Antibody Fv design against a DUF86 domain-containing protein from Reyranella sp.

Target sequence (residues unprefixed): MRRSRSIDLLQDILDFIDRIEAWSPNAAVRDSDVDEKTLYAVLHALQHIGEAISRLPKDVTDLAPEIPWARIRAMRNLIAHDYAGVDATIVWKTVRERLPELRISVMSMIDRLGQD

Starting Fv (heavy chain H:, light chain L:, each numbered sequentially): VH: EVQLVESGGGLVQPGGSLRLSCAASGFTLSEYNMSWVRQAPGKGLEWVATIRHRNGEKYYLDSVKGRFTISRDSSKNTLYLQMNSLRAEDTAVYYCAPLKHSVGNYWGQGTLVTVSS VL: DIQMTQSPSSLSASVGDRVTITCKASQNIFMNLAWYQQKPGKAPKTLIYLGAHLATGVPSRFSGSGSGTDFTLTISSLQPEDFATYFCLQTMSFPFTFGQGTKVEIK

The two are predicted to dock like this:
Amino acid sequence: MRRSRSIDLLQDILDFIDRIEAWSPNAAVRDSDVDEKTLYAVLHALQHIGEAISRLPKDVTDLAPEIPWARIRAMRNLIAHDYAGVDATIVWKTVRERLPELRISVMSMIDRLGQD
Amino acid sequence: EVQLVESGGGLVQPGGSLRLSCAASGFTLSEYNMSWVRQAPGKGLEWVATIRHRNGEKYYLDSVKGRFTISRDSSKNTLYLQMNSLRAEDTAVYYCAPLKHSVGNYWGQGTLVTVSS
Amino acid sequence: DIQMTQSPSSLSASVGDRVTITCKASQNIFMNLAWYQQKPGKAPKTLIYLGAHLATGVPSRFSGSGSGTDFTLTISSLQPEDFATYFCLQTMSFPFTFGQGTKVEIK
Repeated sequence: MRRSRSIDLLQDILDFIDRIEAWSPNAAVRDSDVDEKTLYAVLHALQHIGEAISRLPKDVTDLAPEIPWARIRAMRNLIAHDYAGVDATIVWKTVRERLPELRISVMSMIDRLGQD
Repeated sequence: EVQLVESGGGLVQPGGSLRLSCAASGFTLSEYNMSWVRQAPGKGLEWVATIRHRNGEKYYLDSVKGRFTISRDSSKNTLYLQMNSLRAEDTAVYYCAPLKHSVGNYWGQGTLVTVSS
Repeated sequence: DIQMTQSPSSLSASVGDRVTITCKASQNIFMNLAWYQQKPGKAPKTLIYLGAHLATGVPSRFSGSGSGTDFTLTISSLQPEDFATYFCLQTMSFPFTFGQGTKVEIK
């Protein structure tokens, strides 16, 4: 039951990463030309990723200690408090640099949890 | 051990219908984005449909939209493909697999659908 | 739709050869690419996920590289059991699309 809920949350994280990539295929190249609608959609998805992470039990996040879980939770809180003031450069750096690492770790976590 | 078993294939006339099943064991099917992939005899692989975990959002190859319906029954841990208005070009071996968001080799053996007069 | 172009369509090689297969996407797919092996009459087998990561139980002679639009599958020293057809798949966006396949044959 708790393991099944954790797998659902991990799959939600992957789905939101997929959406971010689909909405912003050029994010790795140019920050300055991304329209505001796309930026807000990406911020919304990052909030959902952070929310899913906040619901994960510690014994699940301990499967991937290489992921800075506390920093990701802090990012979600920052976005929630100052949605319009978020620095777009930081957003696109996160998409480019952090989400690929998170995706790999989350996929491994799903496999480890699902094998029991 | 993870296992996927497709069934429900057979010979059917053009315009007919079939329902394929993919029974999963060793994992909970509704926790994965599950897909149907087909392969016509002597041809390459073609994605057909995906059902998203939990929310059940469904995506289809354009040529099967309106004719095929992907679904699942969590109580039976089984994925389905309802195929209506079948055409000769739907002739293929049909596989189920998660394709994305999995690190393992989760493919069934396939079930053959032949659409012929 | 994203088109995946594999090359070559076929190749002949000897046991021990280094084999390289390429897959090119019509637009950026980040690392959303997988490689599959298929032997005649058998289901596909997952070799590589997310461009470069070996699936469970896949020998280390297989490797994947590339990102964005250009991807490569390499078999460092071809073995008799590696004669098969290889497919790439993009999972960046629906519809998911496979490359047309590369048949690796014994010389």

Every structure and outcome here comes from a prediction model, and nothing was measured in the lab.

Trial 1. H:Arg54 to Tyr together with L:Leu50 to Lys gives a far poorer predicted binder than the starting design, which remains the incumbent. H:Arg54 in CDR-H2 had formed a salt bridge with Asp12 and rested against Asp8, while L:Leu50 in CDR-L2 lay against Arg103, Ile104 and Met107. The variant cannot be placed reliably, so its contacts are unknown. Losing a salt bridge could hurt, as could bringing lysine to a largely hydrophobic patch beside an arginine, but the two effects cannot be separated.

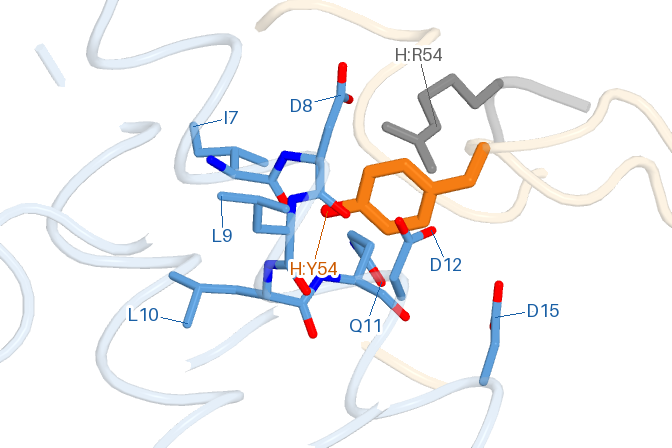
H:Arg54 to Tyr near Asp8 and Asp12, with the variant laid onto the earlier pose, the old side chain in gray, the new one in orange and target residues in blue. Throughout, dashed lines are the polar contacts of just the one model drawn; some don't hold up in repeat predictions, and the text doesn't count them.

Trial 2. H:Arg54 to Lys leaves the modelled interaction about the same, and the incumbent stays. Lysine keeps the salt bridge to Asp12 but gives up the packing against Asp8. This suggests that a positive charge within reach of Asp12 matters more than arginine's particular shape.

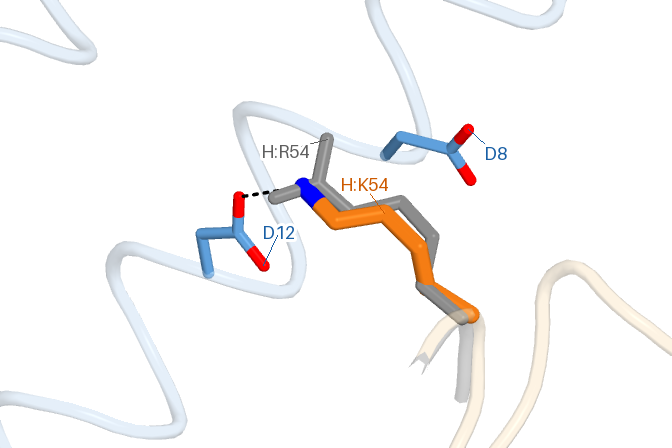
H:Arg54 to Lys, shown with Asp8 and Asp12.

Trial 3. With H:His53 to Leu and H:His101 to Tyr, the modelled interaction gets weaker, and neither swap is kept. In CDR-H2, leucine still touches Gln11 but loses the histidine's contact with Asp12 and its hydrogen bond to Asp15. In CDR-H3, H:His101 had hydrogen-bonded to Gln11 and Asp18 and lain against Leu14 and Asp15, whereas tyrosine only grazes the target.

Elsewhere, H:Tyr32 and H:Ser102 reach Asp111 and L:Asn28 meets Pro25, while L:Tyr49 leaves Met107. The lost hydrogen bonds along this acidic helix are a plausible cause, though neither swap can be singled out.

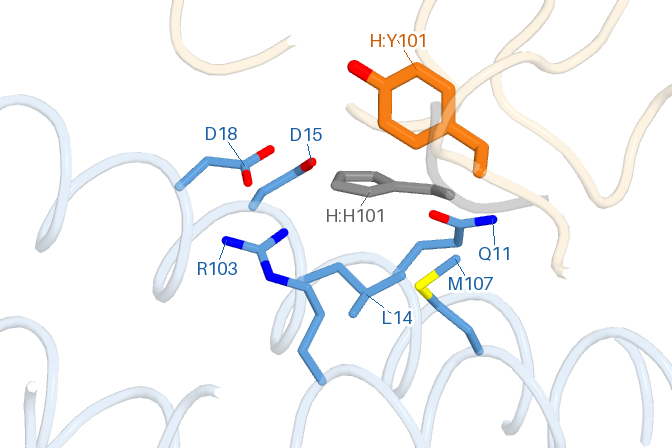
H:His101 to Tyr among Gln11, Leu14, Asp15 and Asp18.

Trial 4. H:Gly104 to Arg brings a predicted gain and becomes the new incumbent. Glycine at this CDR-H3 position has no side chain to offer and hardly reaches Asp111. Arginine lies against that aspartate and forms a salt bridge with it. The gain probably comes from supplying a complementary charge without sacrificing an existing side chain.

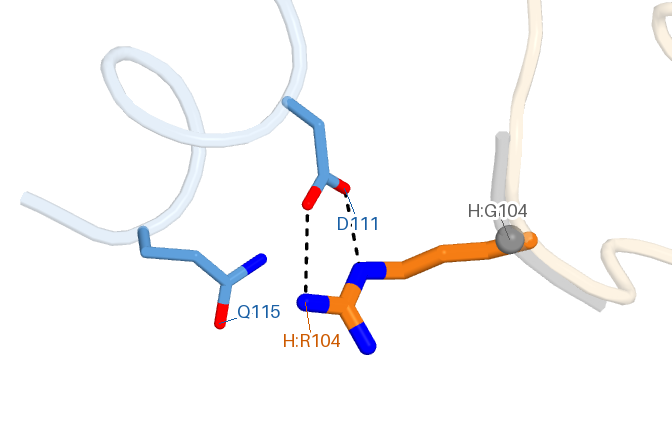
H:Gly104 to Arg, shown with Asp111 and Gln115.

Trial 5. Pairing H:His53 to Tyr with H:His101 to Met is computed to be roughly neutral, so both histidines stay. Tyrosine gives up the contacts with Asp8 and Asp12, but preserves the hydrogen bond to Asp15 and adds one to the backbone of Gln11. Methionine loses the bond to Asp18 and only brushes Leu14, Met107 and Ile110.

Around them, H:Arg54 gains a salt bridge to Asp15 and a bond to the Asp8 backbone, H:Tyr106 bonds to Asp111, and H:Asn33 lets go of Asp15. Gains and losses may cancel. The comparison with trial 3 hints that a hydrogen-bond donor at H:53 is useful and that the H:His101 bond to Asp18 can be compensated for.

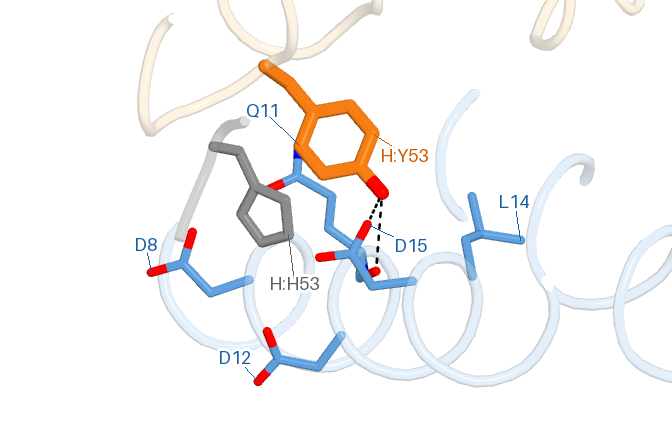
H:His53 to Tyr beside Gln11, Asp12 and Asp15.

Trial 6. H:Val103 to Ile makes no real difference to the prediction and is not carried forward. Both side chains sit against Met107 and Asp111 from CDR-H3. The site appears to have room for the extra carbon, but that carbon finds no new partner.

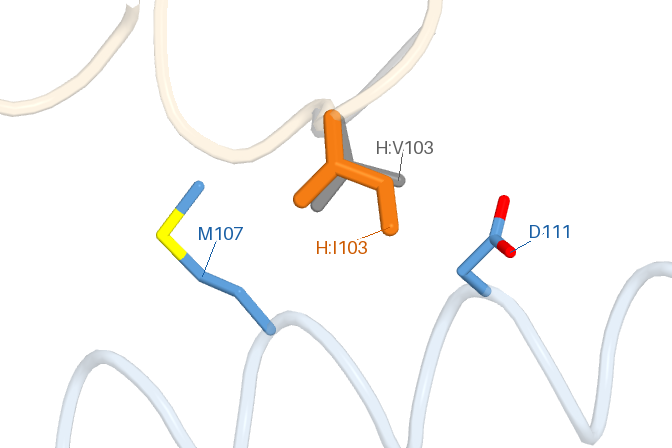
H:Val103 to Ile next to Met107 and Asp111.

Trial 7. L:Met92 to Phe comes out level with the incumbent, which is retained. Methionine in CDR-L3 rests on Glu21, and the aromatic ring extends that contact to Ala22. Meanwhile H:His53 loses touch with Asp8. Covering a little more of this helix end brings no clear predicted benefit.

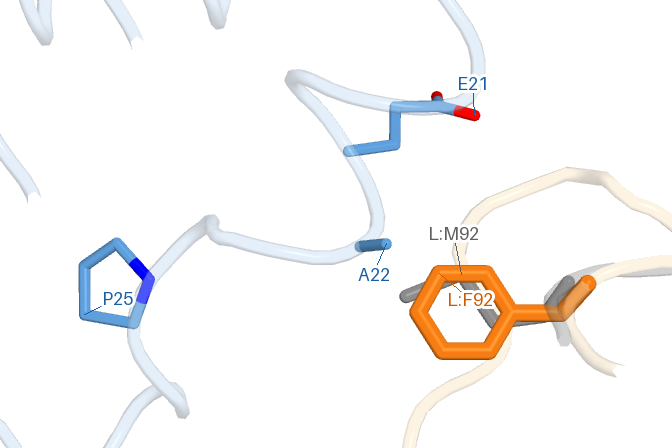
L:Met92 to Phe, shown with Glu21, Ala22 and Pro25.

Trial 8. H:Ser102 to Val is computed to be favorable, and this variant takes over as the incumbent. Serine and valine alike make only glancing contact with Met107, and the one new contact is elsewhere, between L:Met92 and Ala22. The contacts do not really explain the result. A branched hydrophobic side chain might steady CDR-H3, but that is conjecture.

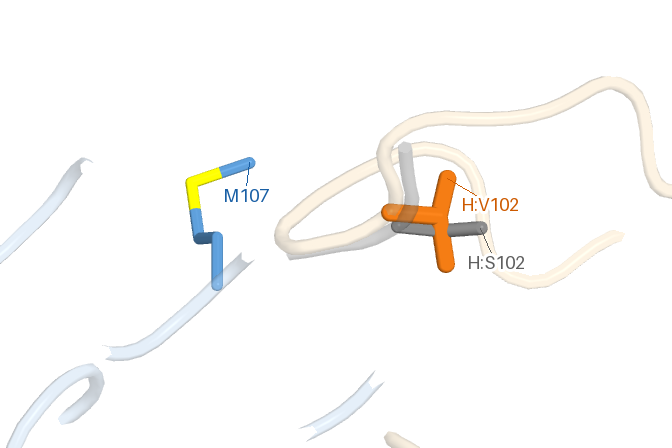
H:Ser102 to Val near Met107.

Trial 9. H:Glu31 to His combined with L:Met92 to Phe comes out ahead in the prediction, and both swaps enter the incumbent. In CDR-H1, histidine keeps the glutamate's hydrogen bond to Ser4, its packing on Ser4 and Ile7, and its backbone bond to Gln11. It adds a bond to the Ser4 backbone and removes a negative charge that lay near Asp8 in the starting design. Phenylalanine covers Glu21 and Ala22, where methionine had been touching only Ala22.

The predicted gain comes even though H:Asn33 loses its bond to Asp15 and H:His53 loses its Asp8 contact and Asp12 bond. Since the phenylalanine alone was neutral in trial 7, histidine is the likelier contributor. However, that trial lacked H:Val102, and the histidine is not tested alone.

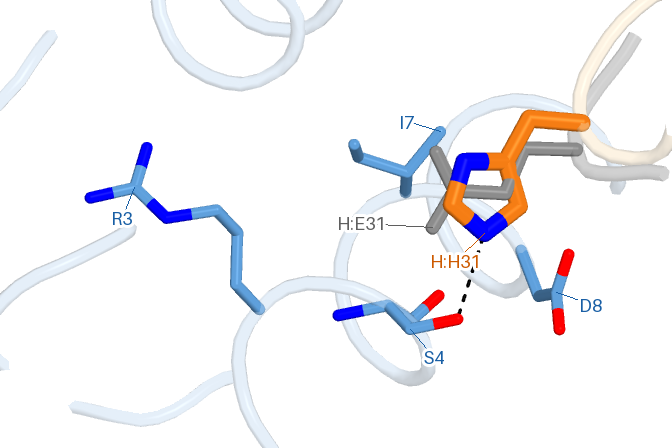
H:Glu31 to His among Ser4, Ile7 and Asp8.

Trial 10. After H:Phe27 to His, the modelled interaction is essentially unchanged, and the incumbent keeps its phenylalanine. Either ring in this part of CDR-H1 only skims Gly114. With so little contact, a more polar ring presumably has nothing to gain.

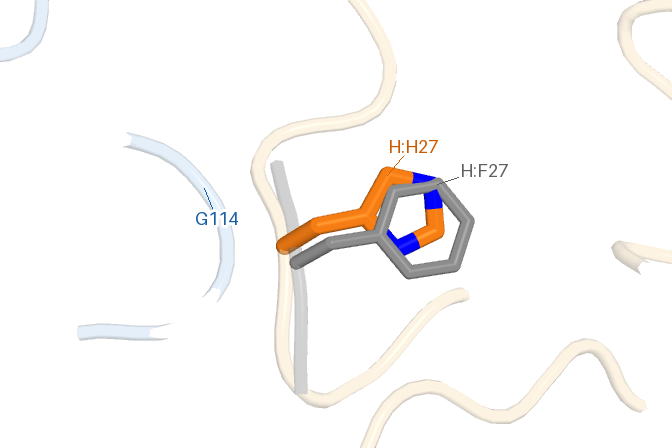
H:Phe27 to His near Gly114.

Trial 11. H:Gly26 to Leu plus L:His53 to Trp yields neither a predicted gain nor a loss, and the pair is set aside. Glycine in CDR-H1 was just within reach of Gly114, and leucine makes no lasting contact. In CDR-L2, tryptophan lies on Ile104 as histidine did. H:Asn33 regains its bond to Asp15 and H:His101 settles against the same residue, but the added bulk itself engages no new part of the target.

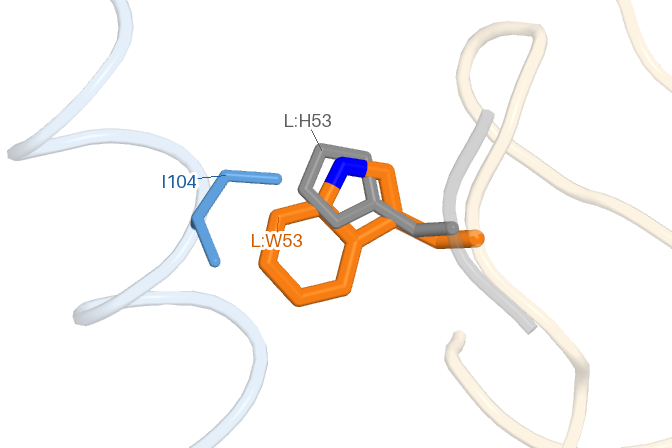
L:His53 to Trp beside Ile104.

Trial 12. H:Val103 to Phe is computed to be unfavorable, so valine stays. The ring keeps the contacts with Met107 and Asp111 and also reaches Ser108, while H:Lys100 now sits close to the like-charged Arg103. Given that isoleucine was tolerated, phenylalanine may be large enough to nudge CDR-H3 into a less suitable position. Touching more of the target does not guarantee a better fit.

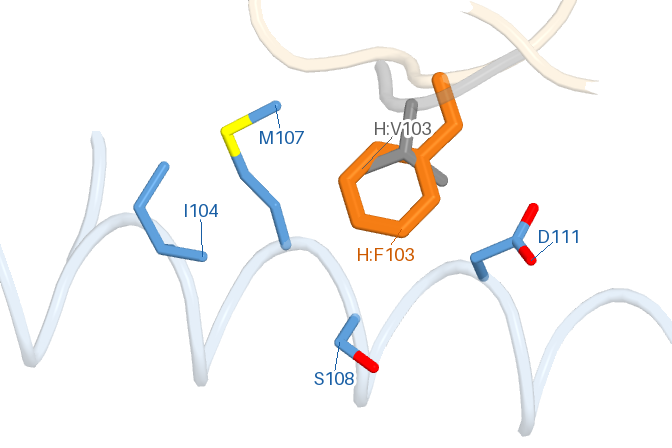
H:Val103 to Phe, shown with Met107, Ser108 and Asp111.

Trial 13. H:Tyr106 to His leaves the prediction about where it was, and the incumbent is unchanged. This CDR-H3 tyrosine hydrogen-bonded to Asp111 in the starting design, but in the incumbent it only grazes Asp111 and Gln115. The shorter histidine has no consistent contact, so there was probably little to lose.

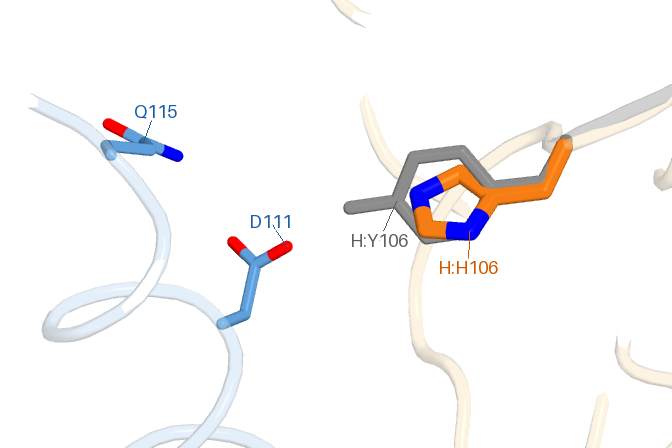
H:Tyr106 to His near Asp111 and Gln115.

Trial 14. H:Arg104 to Glu along with L:Phe92 to Tyr produces a large predicted loss, and both are dropped. Glutamate still lies against Asp111, but the salt bridge gives way to two neighboring negative charges. H:Lys100 also approaches Arg103, and new hydrogen bonds from H:Glu104 to Gln115 and from H:Asn33 to Asp15 do not compensate.

Tyrosine covers Glu21 and Ala22 just as phenylalanine did. The charge reversal is therefore the likelier cause, in keeping with trial 4, although the swaps are not tested separately.

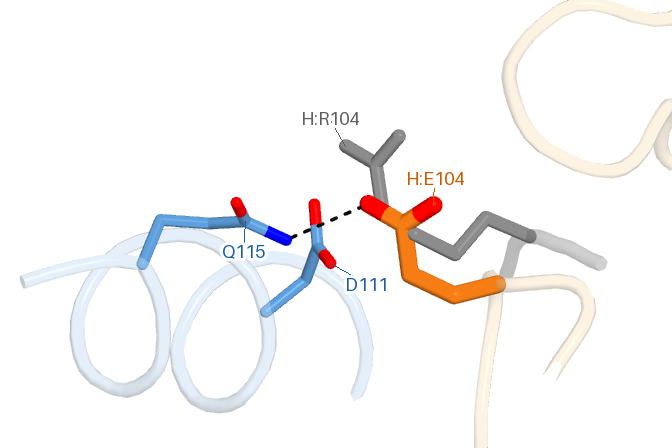
H:Arg104 to Glu, shown with Asp111 and Gln115.

Trial 15. L:Asn28 to Ser is a comparable predicted binder and does not replace the incumbent. The CDR-L1 asparagine only brushes Asn26 in a target loop, and the smaller serine makes no persistent contact. This edge of the interface seems to contribute little.

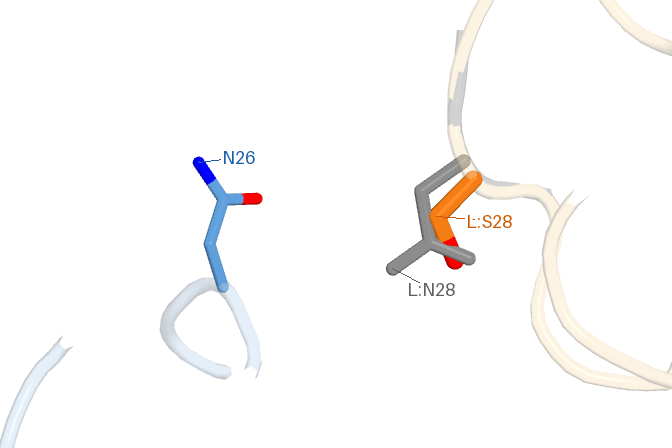
L:Asn28 to Ser near Asn26.

The best design overall is the one from trial 9, carrying H:Glu31 to His, H:Ser102 to Val, H:Gly104 to Arg and L:Met92 to Phe. It is a far better predicted binder than the start, with a confidently modelled interface.

Final sequence: VH: EVQLVESGGGLVQPGGSLRLSCAASGFTLSHYNMSWVRQAPGKGLEWVATIRHRNGEKYYLDSVKGRFTISRDSSKNTLYLQMNSLRAEDTAVYYCAPLKHVVRNYWGQGTLVTVSS VL: DIQMTQSPSSLSASVGDRVTITCKASQNIFMNLAWYQQKPGKAPKTLIYLGAHLATGVPSRFSGSGSGTDFTLTISSLQPEDFATYFCLQTFSFPFTFGQGTKVEIK

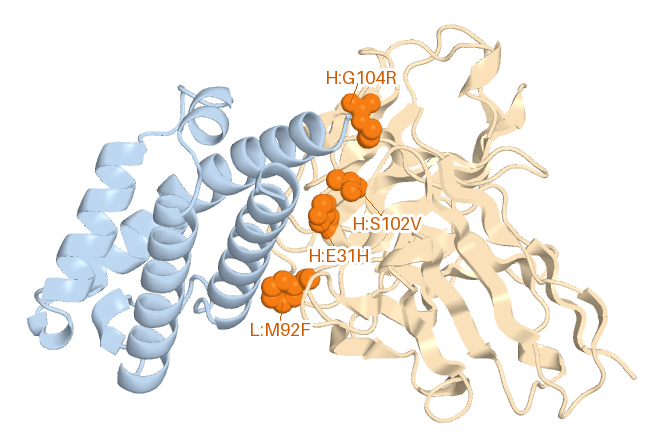
The final complex, with the target in pale blue, the binder in pale orange and the side chains that differ from the start as orange spheres.

Against this target, the predictions favor positive charges and hydrogen-bond donors facing its acidic helices. The clearest case is arginine at H:104 opposite Asp111, and either arginine or lysine serves at H:54 opposite Asp12. H:His53 and H:His101 supply hydrogen bonds to Asp15, Gln11 and Asp18, while histidine at H:31 appears to suit Ser4 and Ile7. H:Arg52 with Asp15, H:Lys100 with Asp18 and L:Asn32 with Glu21 complete the modelled polar network, though these positions were never varied.

Near Met107, the predictions favor modest hydrophobic side chains: valine at H:102 and valine or isoleucine at H:103. L:Tyr49, L:Leu50 and L:His53 cover the rest of the patch around Met107 and Ile104, and methionine or phenylalanine fits at L:92. The swaps at the peripheral positions H:26, H:27, H:106 and L:28 offer little. The changes to avoid are a bulky ring at H:103 and, judging from paired swaps, an acid facing Asp111, leucine at H:53 together with tyrosine at H:101, and removing the charge at H:54 while adding one at L:50.